Substitutions in a minibinder against a Bacillales substrate-binding protein

The surface that the binder covers has two parts. One is the strand from Q159 to S164, where the broad aromatic side chain of W162 sits between the acid E160 and the small residues V163 and S164, together with the stretch from G136 to V140. The other is a mixed patch: L91, K92 and K95 on a helix, and Y100, T102 and M105 in loops, so greasy and aromatic side chains lie close to positive charge. The target is a peptide ABC transporter substrate-binding protein from Bacillales, and the binder is a 70-residue minibinder. Every structure and every outcome below comes from a structure prediction model; no assay has measured any of it.

Target sequence: MGFAKKYYFVLLLISLLFTACNQEQHTNGDLGSVYFNALDSIMVKDEALNSEMRFIALDLTIVKELSENDKKEIKLFLKDKYGVDVIEATLKKLKHKGMYNTKTMVLHGVLLKLEKAKFISNNKAFEFEGSKYRAGNGAVGVKGKLLYRDGKWQPFEIQEIWVS

Starting design: GRDRDREEERAIRVRSDGKTYVFRQHADVDEETGAINWRMFIPPDALPLSPAAKERARREGEAEIRRALQ

In the starting design, R39, F41 and I42 of the binder lie against W162 of the target. The backbones of M40 and I42 hydrogen-bond to those of V163 and I161, and R58, on a binder helix, rests on S164. At the other patch, E32 sits on K92, T33 touches L91 and K92 while its backbone bonds to K95, and A35 meets Y100 and M105. Each candidate below is compared with the baseline, meaning the best design so far.

1. What happens when E32, in a binder loop, becomes tyrosine and F41, on a strand, becomes leucine (E32Y/F41L)? Predicted affinity is lower, and the baseline stays. Before the change, E32 lies against the target's K92 and F41 against its W162. The model does not settle on a pose for the candidate, so the new contacts are unknown. One likely factor is that leucine has no aromatic ring to offer W162, but the two substitutions are not separated.

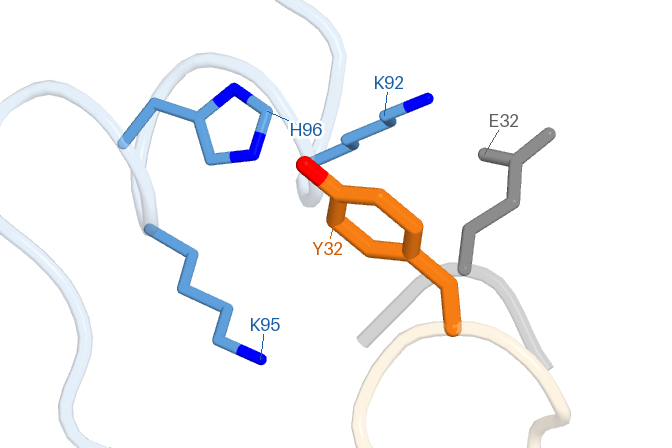
E32Y laid onto the earlier design's pose, with the old side chain in gray, the new one in orange and target residues K92, K95 and H96 in blue. Only one of the repeated predictions is pictured each time, with dashes for its possible hydrogen bonds; some don't hold up in repeat predictions, and the text doesn't count them.

2. How does the interface respond to E32D/W38F/R39F/P44L, two loop and two strand substitutions? The candidate ranks much lower, so the baseline is kept. E32 had touched K92, R39 had covered W162, and W38 had only grazed G136, V163 and S164; P44 had no steady contact. The new pose is unreliable. Aspartate keeps the negative charge and both phenylalanines are aromatic, so the known contacts do not explain so large a drop.

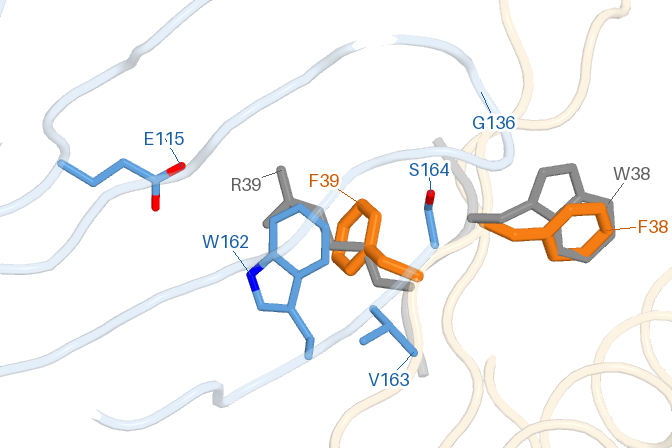
R39F and W38F laid onto the earlier design's pose, near target residues E115, G136, W162, V163 and S164.

3. Can L47 in a loop become phenylalanine while R58 on the helix becomes methionine (L47F/R58M)? This is computed to be unfavorable, and the baseline does not change. L47 makes only light contact with the target's Q159 and E160, while R58 rests on S164. Where the new side chains go is not predicted with confidence. Methionine lacks arginine's positive charge, which may contribute, though L47F could matter too.

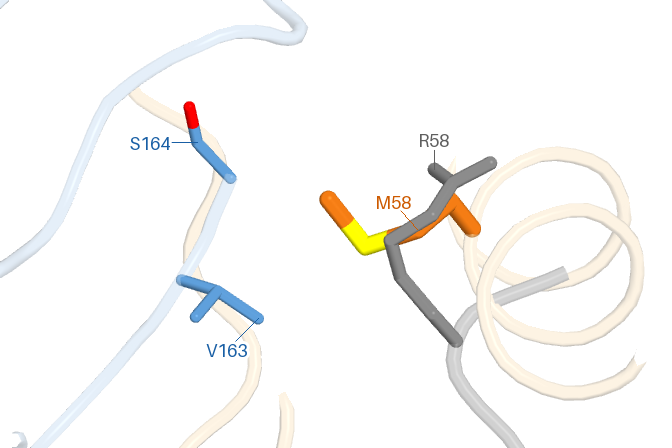
R58M beside target residues V163 and S164.

4. What if R58M is paired instead with a strand substitution, M40S? Predicted affinity decreases sharply, and the baseline remains in place. M40 pairs with V163 through its backbone and also lays its side chain on that valine; R58 touches S164. The candidate's own contacts cannot be read. Serine is small and polar, probably a poor replacement for a greasy side chain facing valine, but the share due to each substitution is unknown.

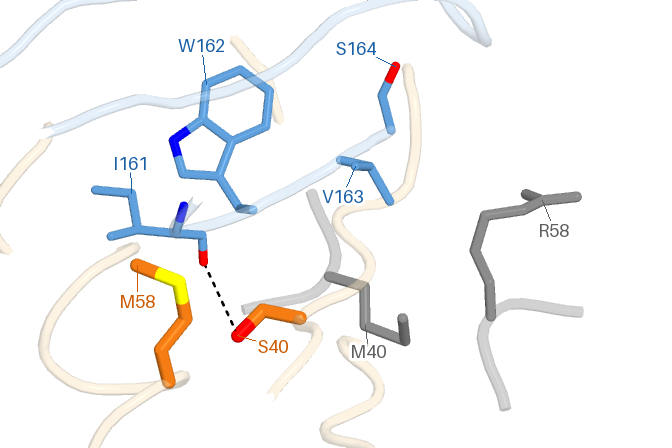
M40S and R58M near target residues I161, W162, V163 and S164.

5. Does the site accept alanine at strand position 41 and phenylalanine at helix position 58 (F41A/R58F)? The candidate ranks far lower than the baseline, which carries on. F41 had lain on W162 and R58 on S164, and no trustworthy pose shows what replaces those contacts. Alanine is too small to cover much of a tryptophan, a plausible part of the loss; R58F changes at the same time, so the cause stays open.

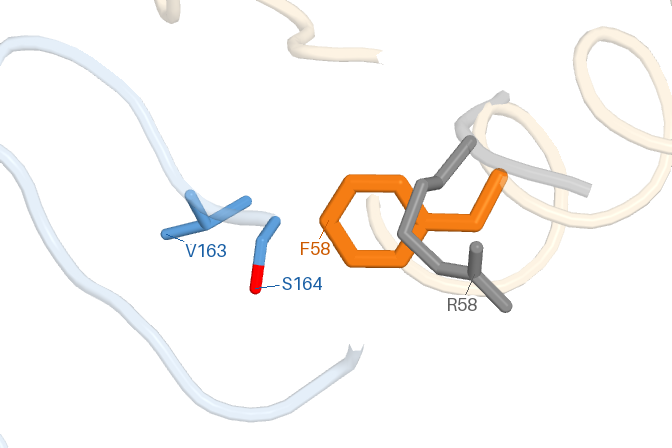
R58F laid onto the earlier design's pose, near target residues V163 and S164.

6. What follows from I36H/F41I/I42K/P44K, which alters two strand and two loop residues? Predicted affinity is far lower, and the baseline holds. I36 had brushed M105, F41 and I42 had both covered W162, and I42 had also paired with I161 through its backbone. P44 had no steady partner. The model is unsure of the new arrangement. Removing the ring at 41 and placing a charge at 42 may both weaken the cover over W162, but four changes are mixed here.

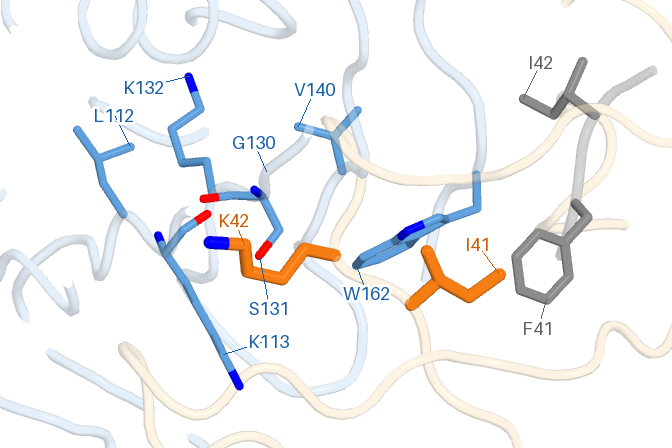
I42K and F41I laid onto the earlier design's pose, with target residues L112, K113, G130, S131, K132, V140 and W162.

7. Can threonine stand in for two arginines, R39 on the strand and R58 on the helix (R39T/R58T)? Here the predicted affinity drops by a large margin, so the baseline is unchanged. R39 had stretched over W162, and R58 had sat on S164. No new contacts can be assigned with confidence. Threonine is much shorter than arginine and uncharged, so it probably covers less of the target, although the two positions are not tested apart.

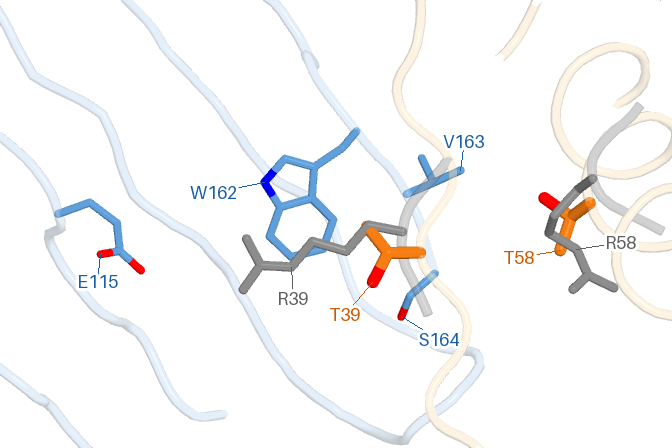
R39T and R58T near target residues E115, W162, V163 and S164.

8. How do two neighbors on the strand fare as R39W/M40E? The pair is computed to be strongly unfavorable, and the baseline stays. R39 had lain on W162; M40 had touched V163 with its side chain and paired with it through the backbone. The candidate's pose is too uncertain to show what became of either contact. A charged glutamate is likely to suit V163 less well than methionine does, but R39W is present too.

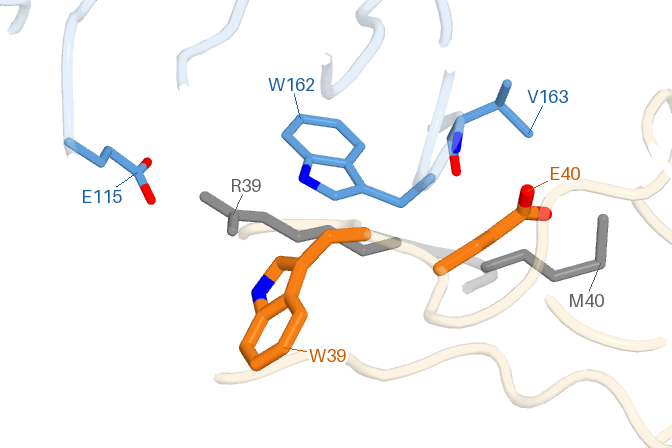
R39W and M40E laid onto the earlier design's pose, near target residues E115, W162 and V163.

9. What changes when A35 and W38, both on the strand, become isoleucine and tyrosine (A35I/W38Y)? Predicted affinity is about level with the baseline, so the earlier design is kept. A35 had touched Y100 and M105, while I35 only skims Y100. W38 had grazed G136, V163 and S164; Y38 now rests on S164. Elsewhere, the binder's R58 gains V163 and T33 loses L91. The gains and losses may simply offset each other.

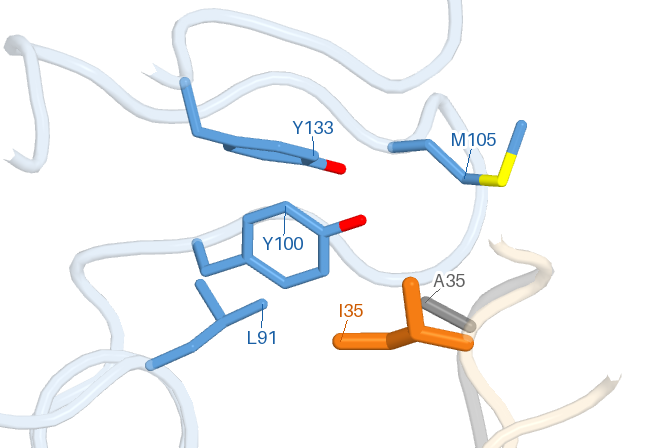
A35I near target residues L91, Y100, M105 and Y133.

10. What does F41T/I42V do to the end of the strand and the loop that follows? The candidate ranks lower, leaving the baseline as it was. F41 and I42 had both lain on W162, and I42 had shared a backbone hydrogen bond with I161. The new contacts are not resolved. Valine is greasy like isoleucine, whereas threonine gives up the aromatic ring, so F41T is the likelier problem, though this pair alone cannot prove it.

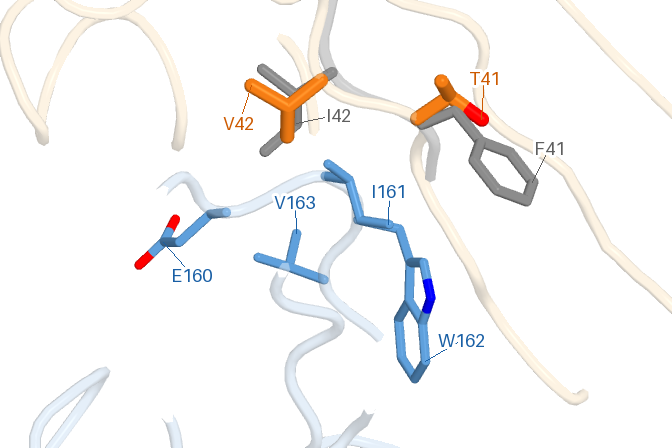
I42V and F41T near target residues E160, I161, W162 and V163.

11. What is the effect of K19R/Q25I/L47E/E60Q, spread over a strand, a loop and a helix? Predicted affinity is higher, and this candidate becomes the baseline. Positions 19, 25 and 60 have no steady target contact before or after. L47 had lightly touched Q159 and E160, and E47 has no lasting contact. E32 also lets go of K92, and T33 of L91 and K92. The contacts therefore do not explain the gain, and no single substitution can be credited.

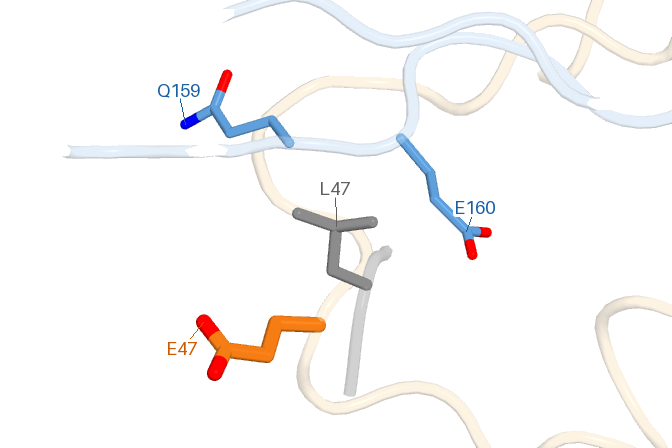
L47E near target residues Q159 and E160.

12. Starting from this new baseline, what do histidine at 38 and methionine at 39 do on the strand (W38H/R39M)? Predicted affinity decreases greatly, and the baseline is retained. W38 had made light contact with G136, V163 and S164, and R39 had covered W162. The candidate has no reliable pose to compare. Histidine is smaller and more polar than tryptophan, which may account for part of the drop, but R39M may also contribute.

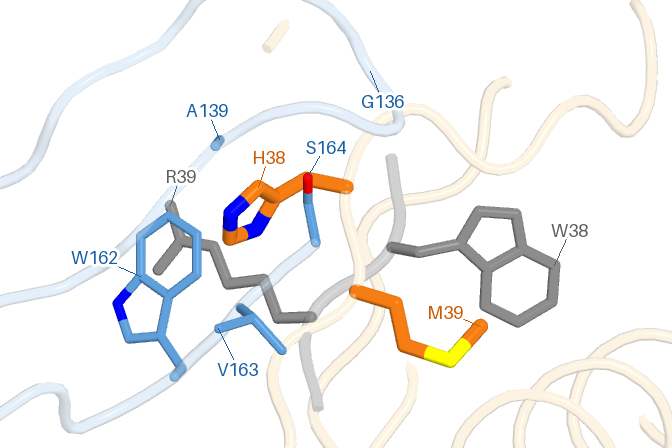
R39M and W38H laid onto the earlier design's pose, near target residues G136, A139, W162, V163 and S164.

13. Can the strand take glutamate at 36 and glutamine at 39 (I36E/R39Q)? The candidate ranks lower, and the baseline stands. This time the pose is clear, and the contacts hardly differ: E36 brushes M105 as I36 did, and Q39 still lies on W162 as R39 did. A charged side chain is probably less at home beside greasy M105, yet the contacts alone do not settle which substitution costs more.

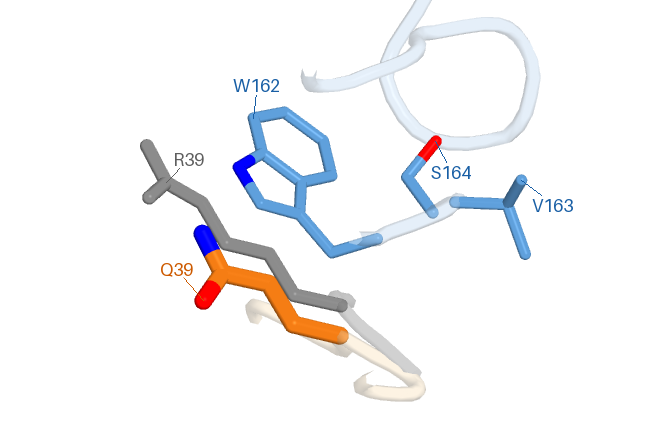
R39Q near target residues W162, V163 and S164.

14. What if positions 39 and 40 become tryptophan and valine together (R39W/M40V)? Predicted affinity is far higher, and the pair is carried into the new baseline. W39 stays on W162, as R39 had. V40 keeps the backbone bond to V163, though its side chain no longer makes a clear contact there. Nearby, W38 gains N137 and S164, and I42 gains E160. An aromatic side chain facing W162 plausibly helps. The same R39W ranked far lower beside M40E, in an earlier baseline, so its partner may matter.

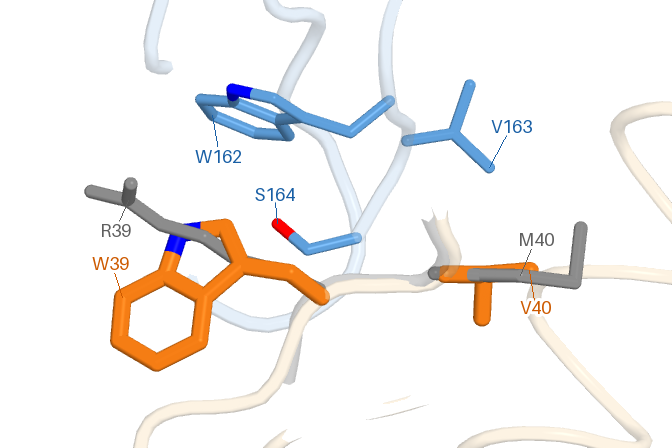
M40V and R39W near target residues W162, V163 and S164.

15. What does valine do at both loop position 33 and strand position 36 (T33V/I36V)? This is computed to be favorable, and the candidate is the baseline from here. T33 had touched only T102; V33 reaches L91, K92 and Y100, and its backbone bonds to K95. V36 grazes M105 just as I36 did, while W38 gains G136. Greasy valine probably suits L91 and Y100 better than polar threonine, although I36V was made alongside it.

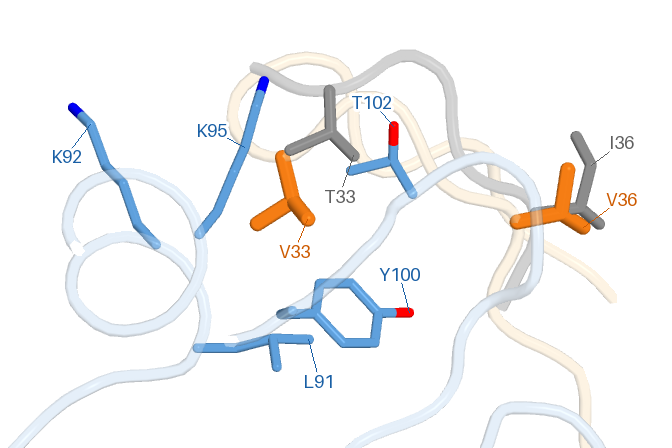
T33V and I36V, with the old binder laid onto the new pose, near target residues L91, K92, K95, Y100 and T102.

16. How much changes with phenylalanine at 38 and arginine at 41 (W38F/F41R)? Predicted affinity is lower, so the baseline is not replaced. W38 had bonded through its side chain to the backbone of G136 and touched G136, N137 and S164. F38 keeps N137 and S164 but has no group able to form that hydrogen bond. F41 had lain on W162, which R41 only grazes, along with I161. Both losses fit the result, but their shares are unknown.

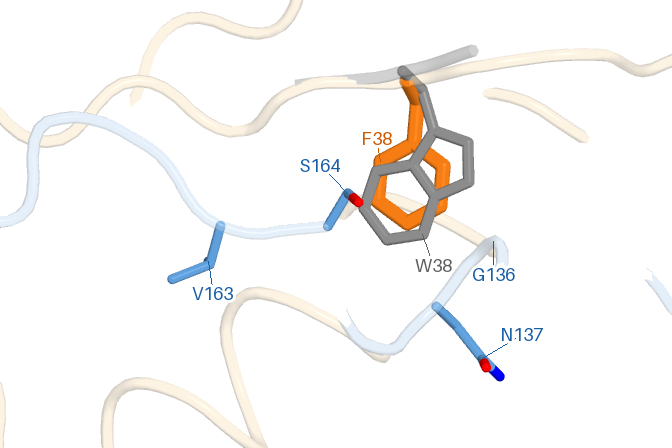
W38F near target residues G136, N137, V163 and S164.

17. What happens when 33 returns to threonine and 38 becomes valine (V33T/W38V)? The candidate ranks far lower, and the baseline is untouched. V33 had held L91, K92 and Y100 and bonded to K95 through its backbone; T33 has no steady contact. V38 merely grazes V163 and S164, without W38's bond to G136. E47 also loses its contacts with E160, and R58 its bond to the backbone of A139. Valine is probably too small to replace tryptophan, but V33T may share the cost.

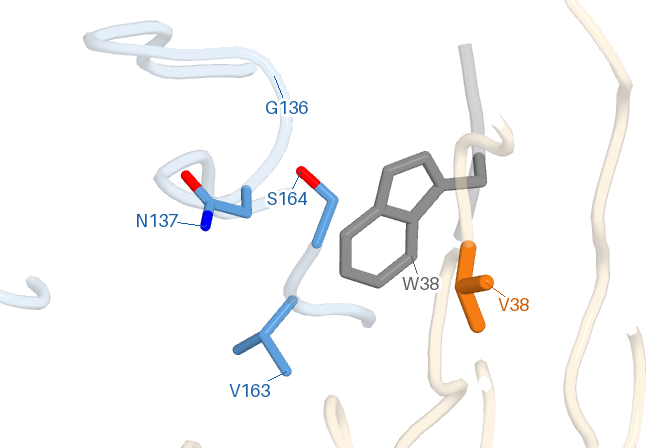
W38V near target residues G136, N137, V163 and S164.

18. And A35W/E47A/R58A/E62Y, which alters strand, loop and helix at once? Predicted affinity falls a long way, and the baseline stays. W35 still meets M105, as A35 did. E47 had touched Q159 and E160 and bonded to the backbone of E160; A47 does neither. R58 had formed a salt bridge with D46 and bonded to the backbones of A139 and S164; A58 only touches S164. E62 had bonded to N137, and Y62 has no steady contact. K54 loses its salt bridge with D46, and V33 its contact with L91. The loss of charged and polar partners is a likely cause, shared among several substitutions.

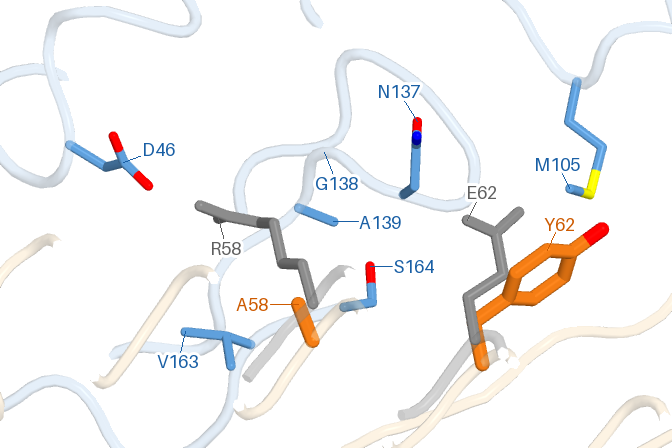
R58A and E62Y near target residues D46, M105, N137, G138, A139, V163 and S164.

The best design overall is the candidate with T33V/I36V, built on the two earlier sets of substitutions that were carried forward. Its predicted affinity is far higher than that of the starting design.

Final design: GRDRDREEERAIRVRSDGRTYVFRIHADVDEEVGAVNWWVFIPPDAEPLSPAAKERARRQGEAEIRRALQ

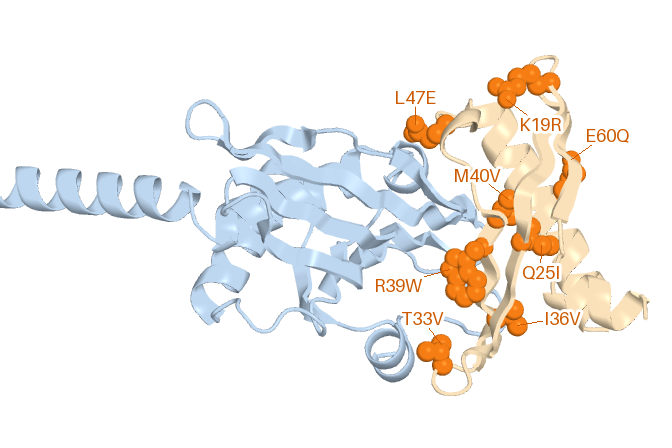
The whole final complex, with the target in pale blue, the binder in pale orange, and the side chains that differ from the starting design shown as orange spheres.

What does this target want from a binder? Above all, the predictions favor a well-covered W162. Position 41 should stay phenylalanine: leucine, alanine, isoleucine, threonine and arginine all appear in lower-ranked candidates, each with other changes. Position 39 does best as tryptophan when 40 is valine. Position 40 seems to want a greasy side chain beside V163, since serine and glutamate both sit in candidates that rank far lower. Isoleucine at 42 adds cover and a backbone bond to I161.

Tryptophan is the safest choice at 38, where its side chain can bond to the backbone of G136. Tyrosine came out level in one pair, while phenylalanine, histidine and valine appear only in lower-ranked candidates. At the other patch, valine at 33 suits L91 and Y100, and a small alanine at 35 is enough to meet M105. Position 36 looks better greasy than charged.

On the helix, arginine at 58 is worth keeping, because every candidate that replaces it ranks lower. In the final design it reaches D46 and the backbones of A139 and S164, K54 forms salt bridges with D46 and E160, and E62 bonds to N137. Glutamate at 47 is less certain: it bonds to the backbone of E160 but also places like charges close together, and it arrived with three other substitutions. What the predictions advise against is shrinking the side chains over W162, putting charge against V163, and stripping the helix of its polar contacts. Most of these lessons rest on combined substitutions, so single changes would be the clearest next test.